Substitutions in an antibody Fv against a DUF2946 domain-containing protein

The target was a DUF2946 domain-containing protein from Alphaproteobacteria.

Target sequence: MLLAVIAVAAAVWFWQPLRAYALTGASYGARVACSCRYVEGRPLGSCRDDFEPGMGLVHLSEDDQARSVTATFPLLSRQTAVFREGEGCVLERWEN

Starting Fv, numbered sequentially along each chain: VH: EVQLQQSGAELVKPGASVKLSCTASGFKLTVAALHWVKQRPEKGLEWIGRILTEVSFAKYDPKFQDKATITADTSSNTAYLQLSSLTSEDTAVYYCAGQYTPGKQYWGQGTTLTVSS VL: DIQMTQSPASLSASVGETVTITCRASGNVSDLQAWYQQKQGKSPQLLVYNTPNLVDGVPSRFSGSGSGTQYSLKINSLQPEDFGSYYCQHNYRYLPTFGGGTKLEIK

Here is the predicted structure of the unmutated complex.
């Protein structure tokens, strides 16, 4: 009983900073990958080469018709950047 | 009208540092990937690096990693190339190029840097 | 890193001729290859991007072709304004590189 309470409390405390890190990383990753894909014109697989160390868990996906790239930290966060001519790669907010 | 205006010619001594500028007009620097390219008369074109100013992320050719620093000031719509520990090998014309899309690029007029004792 | 080997280094031709410049990559660049033109005293200008796409406004006498490691730029019916230097480039990997250049001179 006590160990389970301690484990839950630790998970709650650790989750907040982990999720904040993941959200920042997803926003960064989406913008960088969108620019690589739609400004520089490289395939999405090549765009991972632009990432700093520590982004290994991020998953990149694209919607070529929307000209967007989504960066996902599984279970933590996801962010989408959309290429718009004249504006570059702009983050879209996730609507619930 | 979209334009990239580069700073004027520089004559500097070996061992010094220099900071070249590239100012955009007609567009925000944040919408483009901003590249720097070196050209010596007998060596052709060499890519130095580029910056994504929106996220302040610069990427370099390893050959220039310890020589060049690319920065930008979004409030003045200006990118910079700083070159350190200058030698005669750094004598060249330096271009900035703004890339909007894979097929749409705008180039500055170039800045001549001369490193001479 | 992928290096681009460009040939010939120089080329003399007359107005109205057709010329071809070639570029070999040291590894597969998956058509992420480009061609630039630089006239004397001017900045480089993009002609072809992500082969074979021609930049808007570039005359149709220019064409890029190739795949994998072998690429070429063909200029049909040369005009006086086409003389200058030409550079190939790749941007497949995170580190784009240029070829050594080809100087196209009037015969």
């Amino acid at each position: 009983m006590l160990l389970a309470v301690i484990a839950v409390a630790a998970a709650v405390w650790f989750w907040q900073p982990l999720r904040a890190y993941a959200l920042t990383g997803a926003s960064y990753g989406a913008r960088v990958a969108c620019s690589c894909r739609y400004v520089e014109g490289r395939p999405l697989g090549s765009c991972r080469d632009d990432f700093e160390p520590g982004m290994g868990l991020v998953h990149l996906s694209e919607d070529d018709q929307a000209r967007s790239v989504t960066a996902t930290f599984p279970l933590l966060s996801r962010q989408t950047a959309v290429f718009r001519e004249g504006e570059g790669c702009v983050l879209e907010r996730w609507e619930n | 009208e979209v334009q990239l205006q580069q700073s004027g010619a520089e004559l500097v001594k070996p061992g010094a540092s220099v900071k070249l500028s590239c100012t955009a007009s007609g567009f925000k620097l944040t919408v483009a990937a901003l590249h720097w390219v070196k050209q010596r008369p007998e060596k052709g074109l060499e890519w130095i690096g580029r910056i994504l100013t929106e996220v302040s992320f610069a990427k370099y050719d390893p050959k220039f990693q310890d020589k060049a620093t690319i920065t930008a000031d979004t409030s003045s719509n200006t990118a910079y190339l700083q070159l350190s520990s200058l030698t005669s090998e750094d004598t060249a014309v330096y271009y900035c190029a703004g890339q909007y899309t894979p097929g749409k690029q705008y180039w500055g007029q170039g800045t001549t840097l001369t490193v001479s004792s | 890193d992928i290096q681009m080997t460009q040939s010939p280094a120089s080329l003399s031709a007359s107005v109205g001729e057709t010329v071809t410049i070639t570029c070999r990559a040291s590894g597969n660049v998956s058509d992420l290859q480009a061609w630039y033109q630089q006239k004397q005293g001017k900045s480089p200008q993009l002609l072809v991007y992500n082969t074979p796409n021609l930049v808007d406004g570039v005359p149709s006498r220019f064409s890029g072709s190739g795949s994998g490691t072998q690429y070429s730029l063909k200029i049909n019916s040369l005009q006086p304004e086409d003389f200058g230097s030409y550079y190939c480039q790749h941007n497949y990997r995170y580190l784009p590189t240029f070829g050594g250049g080809t100087k196209l001179e009037i015969k």

All structures and effects described here are a model's predictions, plausible but not confirmed by measurement.

The first mutant combined VH p.Glu54Phe and VH p.Phe57Leu. Glu54 had formed a salt bridge with target Arg31, and Phe57 had rested against target Tyr28, Val32 and Asp50. Predicted affinity was higher, and this mutant became the incumbent. Phe54 lay against target Arg31 and Ser35, while Leu57 kept only Val32. Covering this helix with a ring may have been worth more than an exposed charge pair, though neither substitution was tested alone.

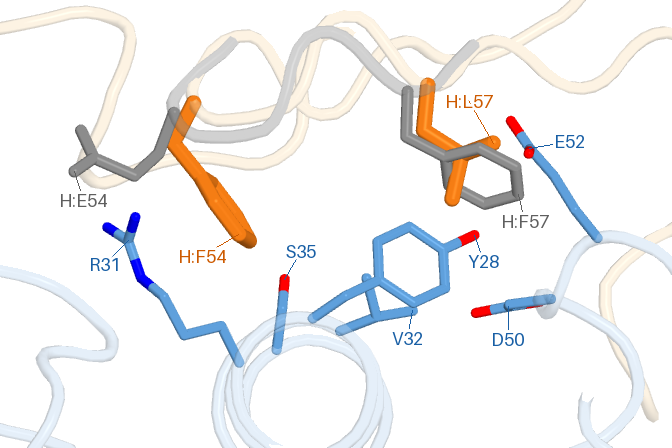
VH p.Phe57Leu and p.Glu54Phe near target Tyr28, Arg31, Val32 and Ser35, with old side chains gray, new ones orange and target residues blue. The close-ups each come from a single predicted structure, whose polar contacts are dashed; the text follows the consensus of the predictions, so the two can differ.

Next came VH p.Leu52Phe, VH p.Tyr100Asp and VL p.Tyr94Lys, replacing residues that touched target Ser35, Gly86 and Asp49, respectively. Predicted affinity was essentially unchanged, and the incumbent stayed. Phe52 added target Val32 and Glu40, whereas Asp100 and Lys94 only grazed the surface, so the effects may have cancelled.

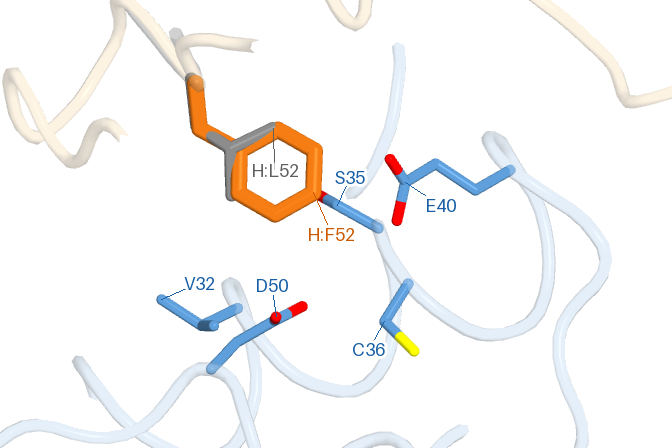
VH p.Leu52Phe near target Val32, Ser35 and Glu40.

VH p.Arg50Ile, VH p.Phe54Trp and VL p.Tyr94Ser were tried together. Arg50 had formed salt bridges with target Glu40 and Asp50, Phe54 had covered Arg31 and Ser35, and Tyr94 had touched Asp49. The result was a large predicted loss. Trp54 hydrogen-bonded to target Arg31 and Ser35, but Ser94 made little contact and Ile50 merely leaned on Glu40. Leaving the target's carboxylates without that positive partner was a likely cost.

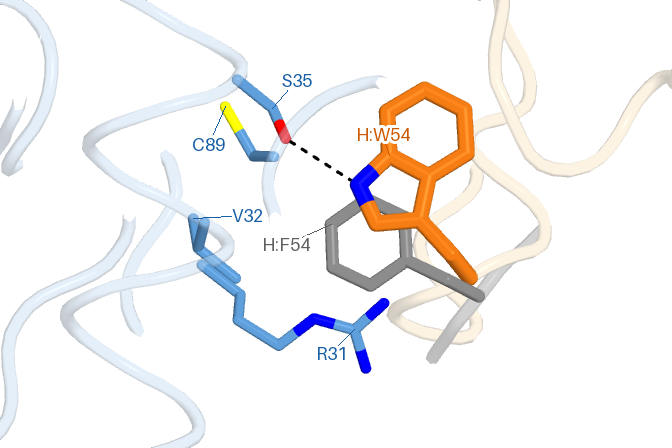
VH p.Phe54Trp near target Arg31, Val32 and Ser35.

Another mutant carried VH p.Ala33Pro, p.Phe54Ile and p.Leu57His. Ala33 had touched target Glu40, Phe54 had met Arg31 and Ser35, and Leu57 had met Val32. The calculation disfavored it. Pro33 contacted target Val39, and His57 hydrogen-bonded to Tyr28 and the Asp50 backbone. Ile54 hardly reached Arg31, suggesting that a branched side chain covered the helix less well than a ring.

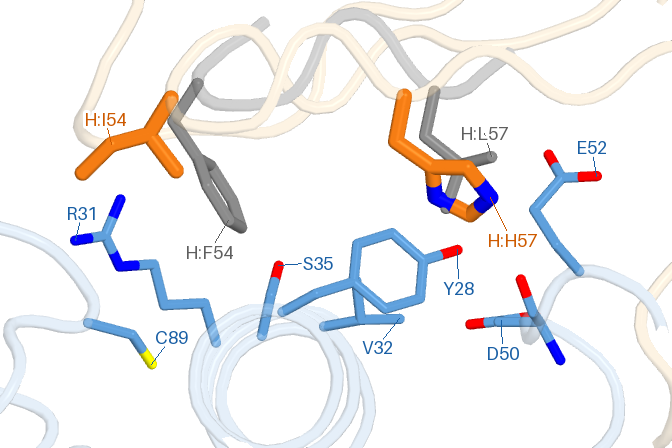
VH p.Leu57His and p.Phe54Ile near target Tyr28, Arg31, Ser35 and Asp50.

VH p.Phe54Tyr, VH p.Gln99Met and VL p.Tyr94Arg altered the residues lying against target Arg31 and Ser35, Glu40, and Asp49, respectively. Predicted affinity was much lower. Tyr54 hydrogen-bonded to target Ser35 and the Arg31 backbone, but Met99 only brushed the target and Arg94 found no stable partner. New hydrogen bonds need not pay off, since polar groups must shed water to form them.

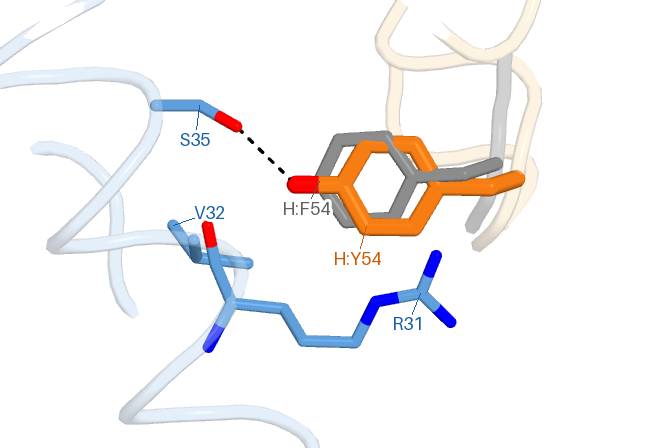
VH p.Phe54Tyr near target Arg31, Val32 and Ser35.

In the mutant with VH p.Val31Ile, VH p.Val55Ala and VL p.Tyr94Leu, the outgoing Val31 had touched target Glu87, Val55 had skimmed Tyr28 and Val32, and Tyr94 had touched Asp49. The calculation was indifferent. Ile31 spanned target Gly86 to Gly88, Ala55 met Tyr28, and Leu94 reached Arg42, Asp49 and Asp50. Broader contact was apparently not enough.

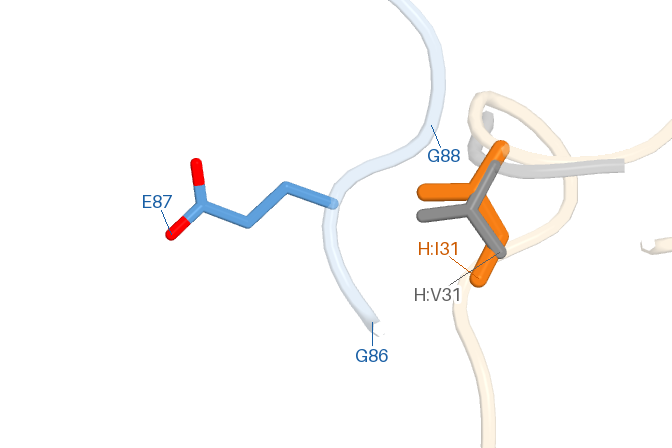
VH p.Val31Ile near target Gly86, Glu87 and Gly88.

VH p.Arg50His and p.Gln99Met replaced the salt-bridge partner of target Glu40 and Asp50, along with a glutamine resting on Glu40. This pair was strongly disfavored by the calculation. His50 hydrogen-bonded to Glu40, and Met99 made only marginal contact. Histidine, shorter and mostly neutral, probably could not stand in for arginine, although the methionine may have shared the blame.

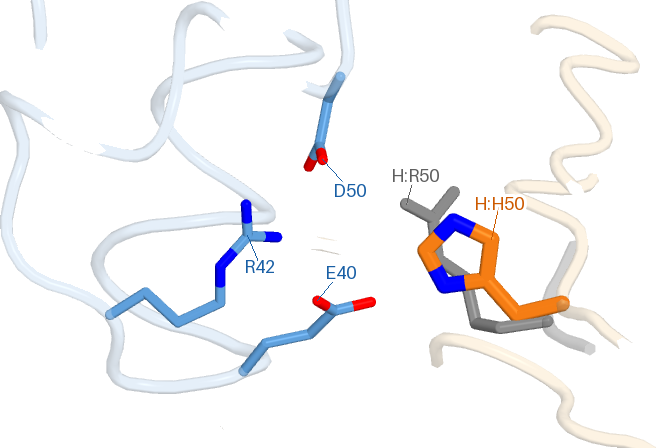
VH p.Arg50His near target Glu40, Arg42 and Asp50.

VH p.Phe54Tyr returned with VH p.Tyr100Ser and VL p.Asn50Gly. Phe54 had covered target Arg31 and Ser35, Tyr100 had touched Gly86, and Asn50 had hydrogen-bonded to the Gly41 backbone. A predicted loss followed. Tyr54 made its hydrogen bonds again, while Ser100 scarcely touched the target and Gly50 lost its hold. Either the added hydroxyl or the lost contacts could have been responsible.

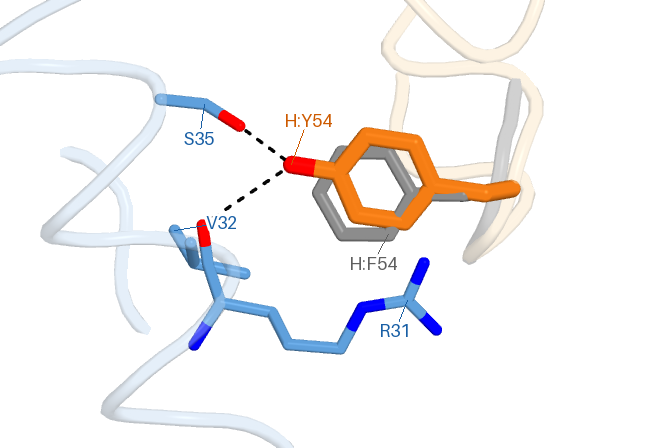
VH p.Phe54Tyr beside target Arg31 and Ser35.

VH p.Arg50Ser and p.Leu57Tyr exchanged the arginine paired with target Glu40 and Asp50 and the leucine on Val32. Predicted affinity was lower. Ser50 had no steady contact, and Tyr57 hydrogen-bonded to the target's Asp50 backbone. VH Lys59 took over salt bridges to both acids, perhaps cushioning the removal of the arginine.

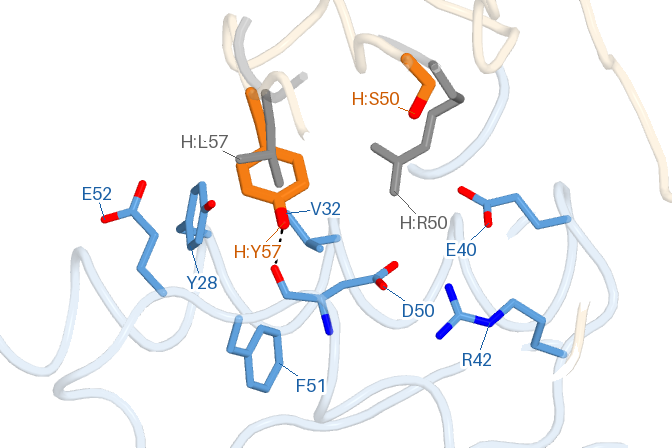
VH p.Leu57Tyr and p.Arg50Ser near target Val32, Glu40 and Asp50.

VH p.Tyr100Leu, VH p.Thr101Arg and VL p.Leu32Tyr changed residues touching target Gly86, Phe83 and Pro43, respectively. The calculation favored this mutant, which became the incumbent. Arg101 formed a salt bridge with target Glu85, Tyr32 spread across Gly41, Arg42 and Pro43, and VH Gln99 gained a hydrogen bond to the Glu40 backbone. Leu100 made little contact, so the charge pair and the ring over the loop were plausible contributors, though neither was isolated.

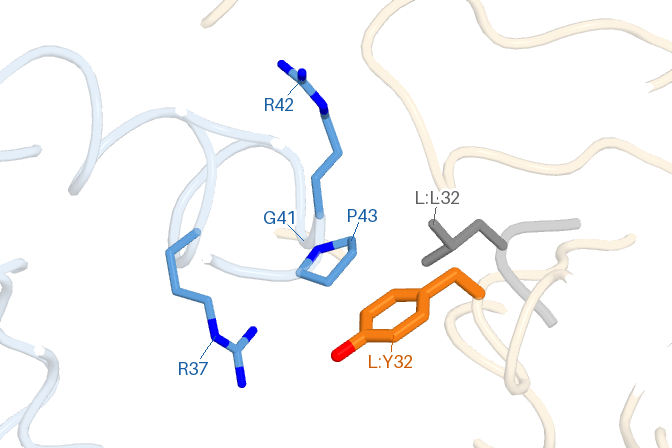
VL p.Leu32Tyr near target Gly41, Arg42 and Pro43.

On this background came VH p.Val31Ile, p.Ala33Ser and p.Gln99Ile. Val31 had touched target Glu87, Ala33 had touched Glu40, and Gln99 had hydrogen-bonded to the backbone of Val39 and Glu40. There was no clear predicted gain or loss. Ile31 again reached target Gly86 to Gly88, and Ser33 hydrogen-bonded to Glu40, possibly offsetting the bonds that Ile99 could not make.

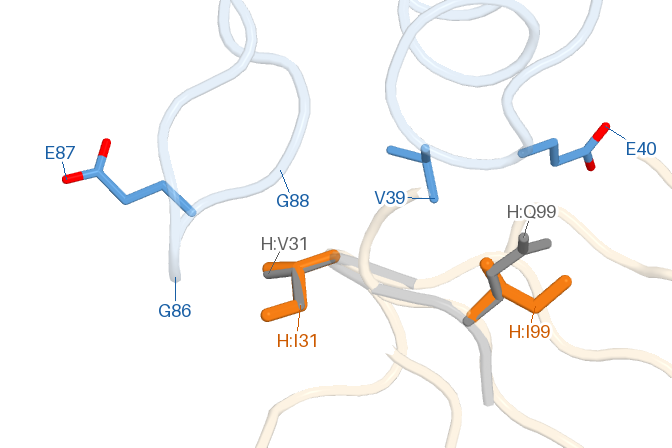
VH p.Val31Ile and p.Gln99Ile near target Val39, Glu40 and Gly86 to Gly88.

VH p.Ala33Asn, VH p.Phe54Trp and VL p.Tyr32Met replaced the residues against target Glu40, Arg31 and Ser35, and Gly41 to Pro43, respectively. They brought a predicted loss. Trp54 kept the same partners, but Met32 retained only Pro43. Asn33 hydrogen-bonded to target Glu40, while VH Arg50 lost its salt bridge to that residue. Both the broken charge pair and the reduced loop coverage may have mattered.

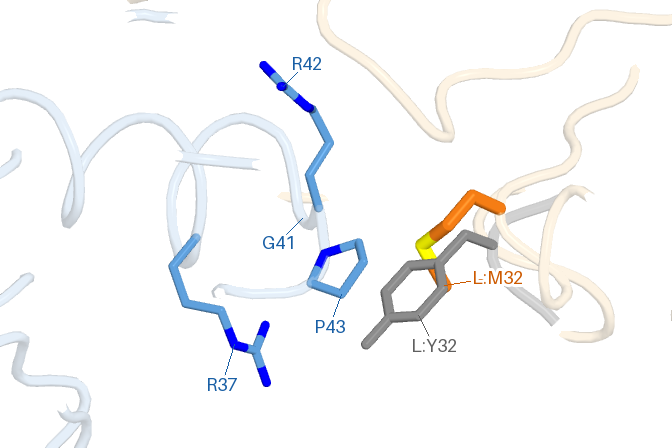
VL p.Tyr32Met near target Gly41, Arg42 and Pro43.

The next mutant held VH p.Leu52Met, VH p.Val55Ile and VL p.Tyr94Asp, at positions touching target Ser35, Tyr28 and Asp49, respectively. Predicted affinity stayed about level. Met52 added target Val32, Cys36 and Asp50, and Ile55 kept Tyr28. Asp94 sat near the like charges of target Asp49 and Asp50, a repulsion that was either mild or masked by the added packing.

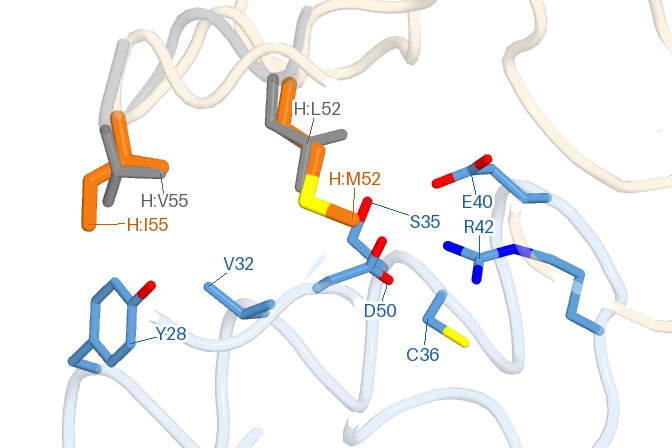
VH p.Leu52Met and p.Val55Ile near target Tyr28, Val32, Ser35 and Cys36.

VH p.Ala33Ser was then paired with VL p.Tyr94Leu, where the old residues had touched target Glu40 and Asp49. The calculation had no preference. Ser33 stayed against Glu40, and Leu94 contacted target Arg42, Asp49 and Asp50, with a backbone hydrogen bond to Asp49. VH Gln99 and VL Asn91 lost some packing, which may have evened things out.

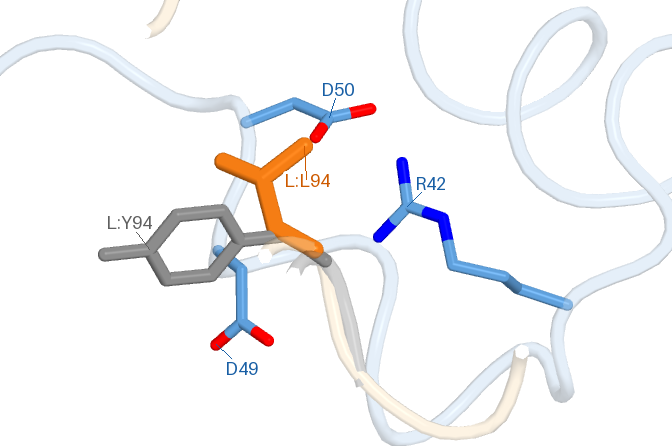
VL p.Tyr94Leu near target Arg42, Asp49 and Asp50.

VH p.Leu100Glu and VL p.Arg93Lys replaced a leucine that grazed target Val39 and Phe83 and an arginine salt-bridged to Asp49. Predicted affinity hardly moved. Both new side chains made only faint contact, suggesting that this salt bridge contributed little.

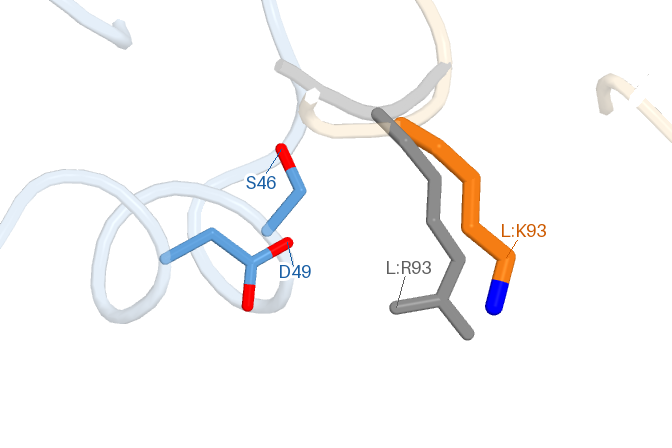
VL p.Arg93Lys near target Ser46 and Asp49.

VH p.Gln99Ile with VL p.Tyr94Leu removed the glutamine bonded to the target's Val39 and Glu40 backbone and the tyrosine on Asp49. The predicted effect was neutral. Ile99 made slight contact, while Leu94 met target Arg42 and formed a backbone hydrogen bond to Asp49. The glutamine's bonds thus seemed dispensable, and the contacts did not explain why methionine there had accompanied large predicted losses.

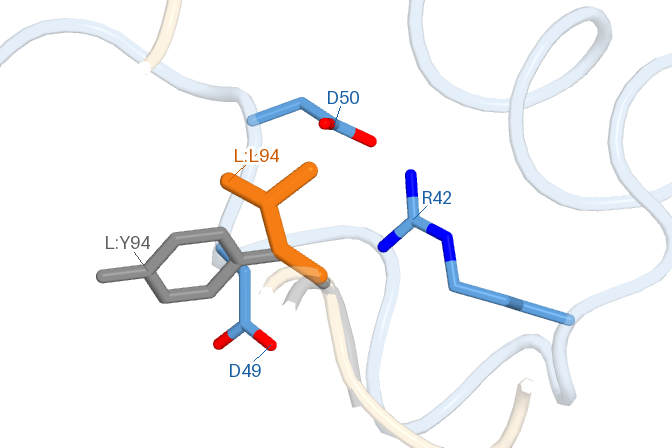
VL p.Tyr94Leu beside target Arg42 and Asp49.

VL p.Pro52Asp, p.Arg93Lys and p.Tyr94Leu changed a proline with no stable target contact, the arginine paired with target Asp49, and the tyrosine against that same acid. The calculation found little difference. Asp52 stayed clear of the target, Lys93 lost the salt bridge, and Leu94 touched target Arg42 and Asp49. VL Asn50 also lost its bond to target Gly41, hinting that this bond was not essential.

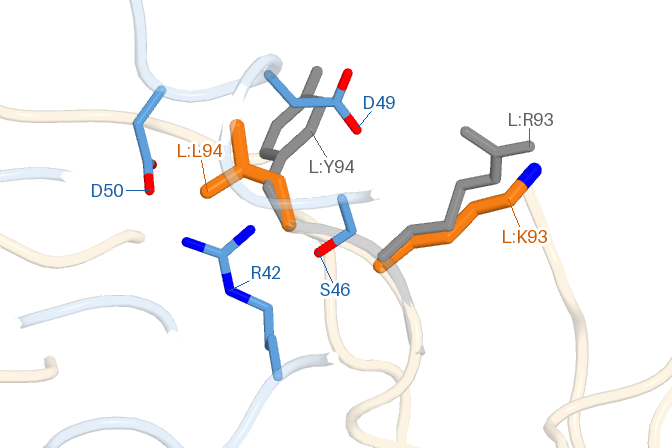
VL p.Tyr94Leu and p.Arg93Lys near target Arg42, Ser46 and Asp49.

The best design overall was the remaining incumbent, carrying VH p.Glu54Phe, p.Phe57Leu, p.Tyr100Leu and p.Thr101Arg with VL p.Leu32Tyr. Its predicted affinity was much higher than that of the starting Fv, and its interface was modelled with confidence.

Final sequence: VH: EVQLQQSGAELVKPGASVKLSCTASGFKLTVAALHWVKQRPEKGLEWIGRILTFVSLAKYDPKFQDKATITADTSSNTAYLQLSSLTSEDTAVYYCAGQLRPGKQYWGQGTTLTVSS VL: DIQMTQSPASLSASVGETVTITCRASGNVSDYQAWYQQKQGKSPQLLVYNTPNLVDGVPSRFSGSGSGTQYSLKINSLQPEDFGSYYCQHNYRYLPTFGGGTKLEIK

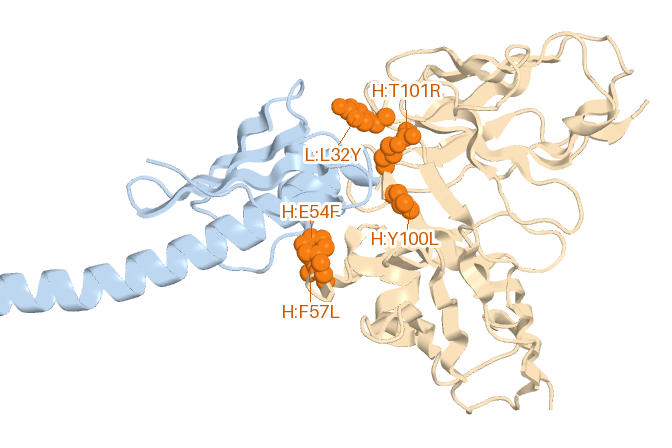
The final complex, with the target pale blue, the binder pale orange and side chains that differ from the start as orange spheres.

The predictions favored positive charge facing this target's acids: VH Arg50 against Glu40 and Asp50, and VH Arg101, joined by VH Lys104, against Glu85. They also favored rings over its helix and loop, with VH Phe54 on Arg31 and Ser35, supported by VH Leu57 on Val32, and VL Tyr32 on Gly41 to Pro43. VH positions 31, 52, 55 and 100 and VL positions 93 and 94 accepted some variation without a predicted gain. The changes to avoid were replacing VH Arg50 or Phe54, even for new hydrogen bonds, and placing methionine at VH position 99. Every such mutant was disfavored, although each carried other substitutions, so these preferences remained inferences.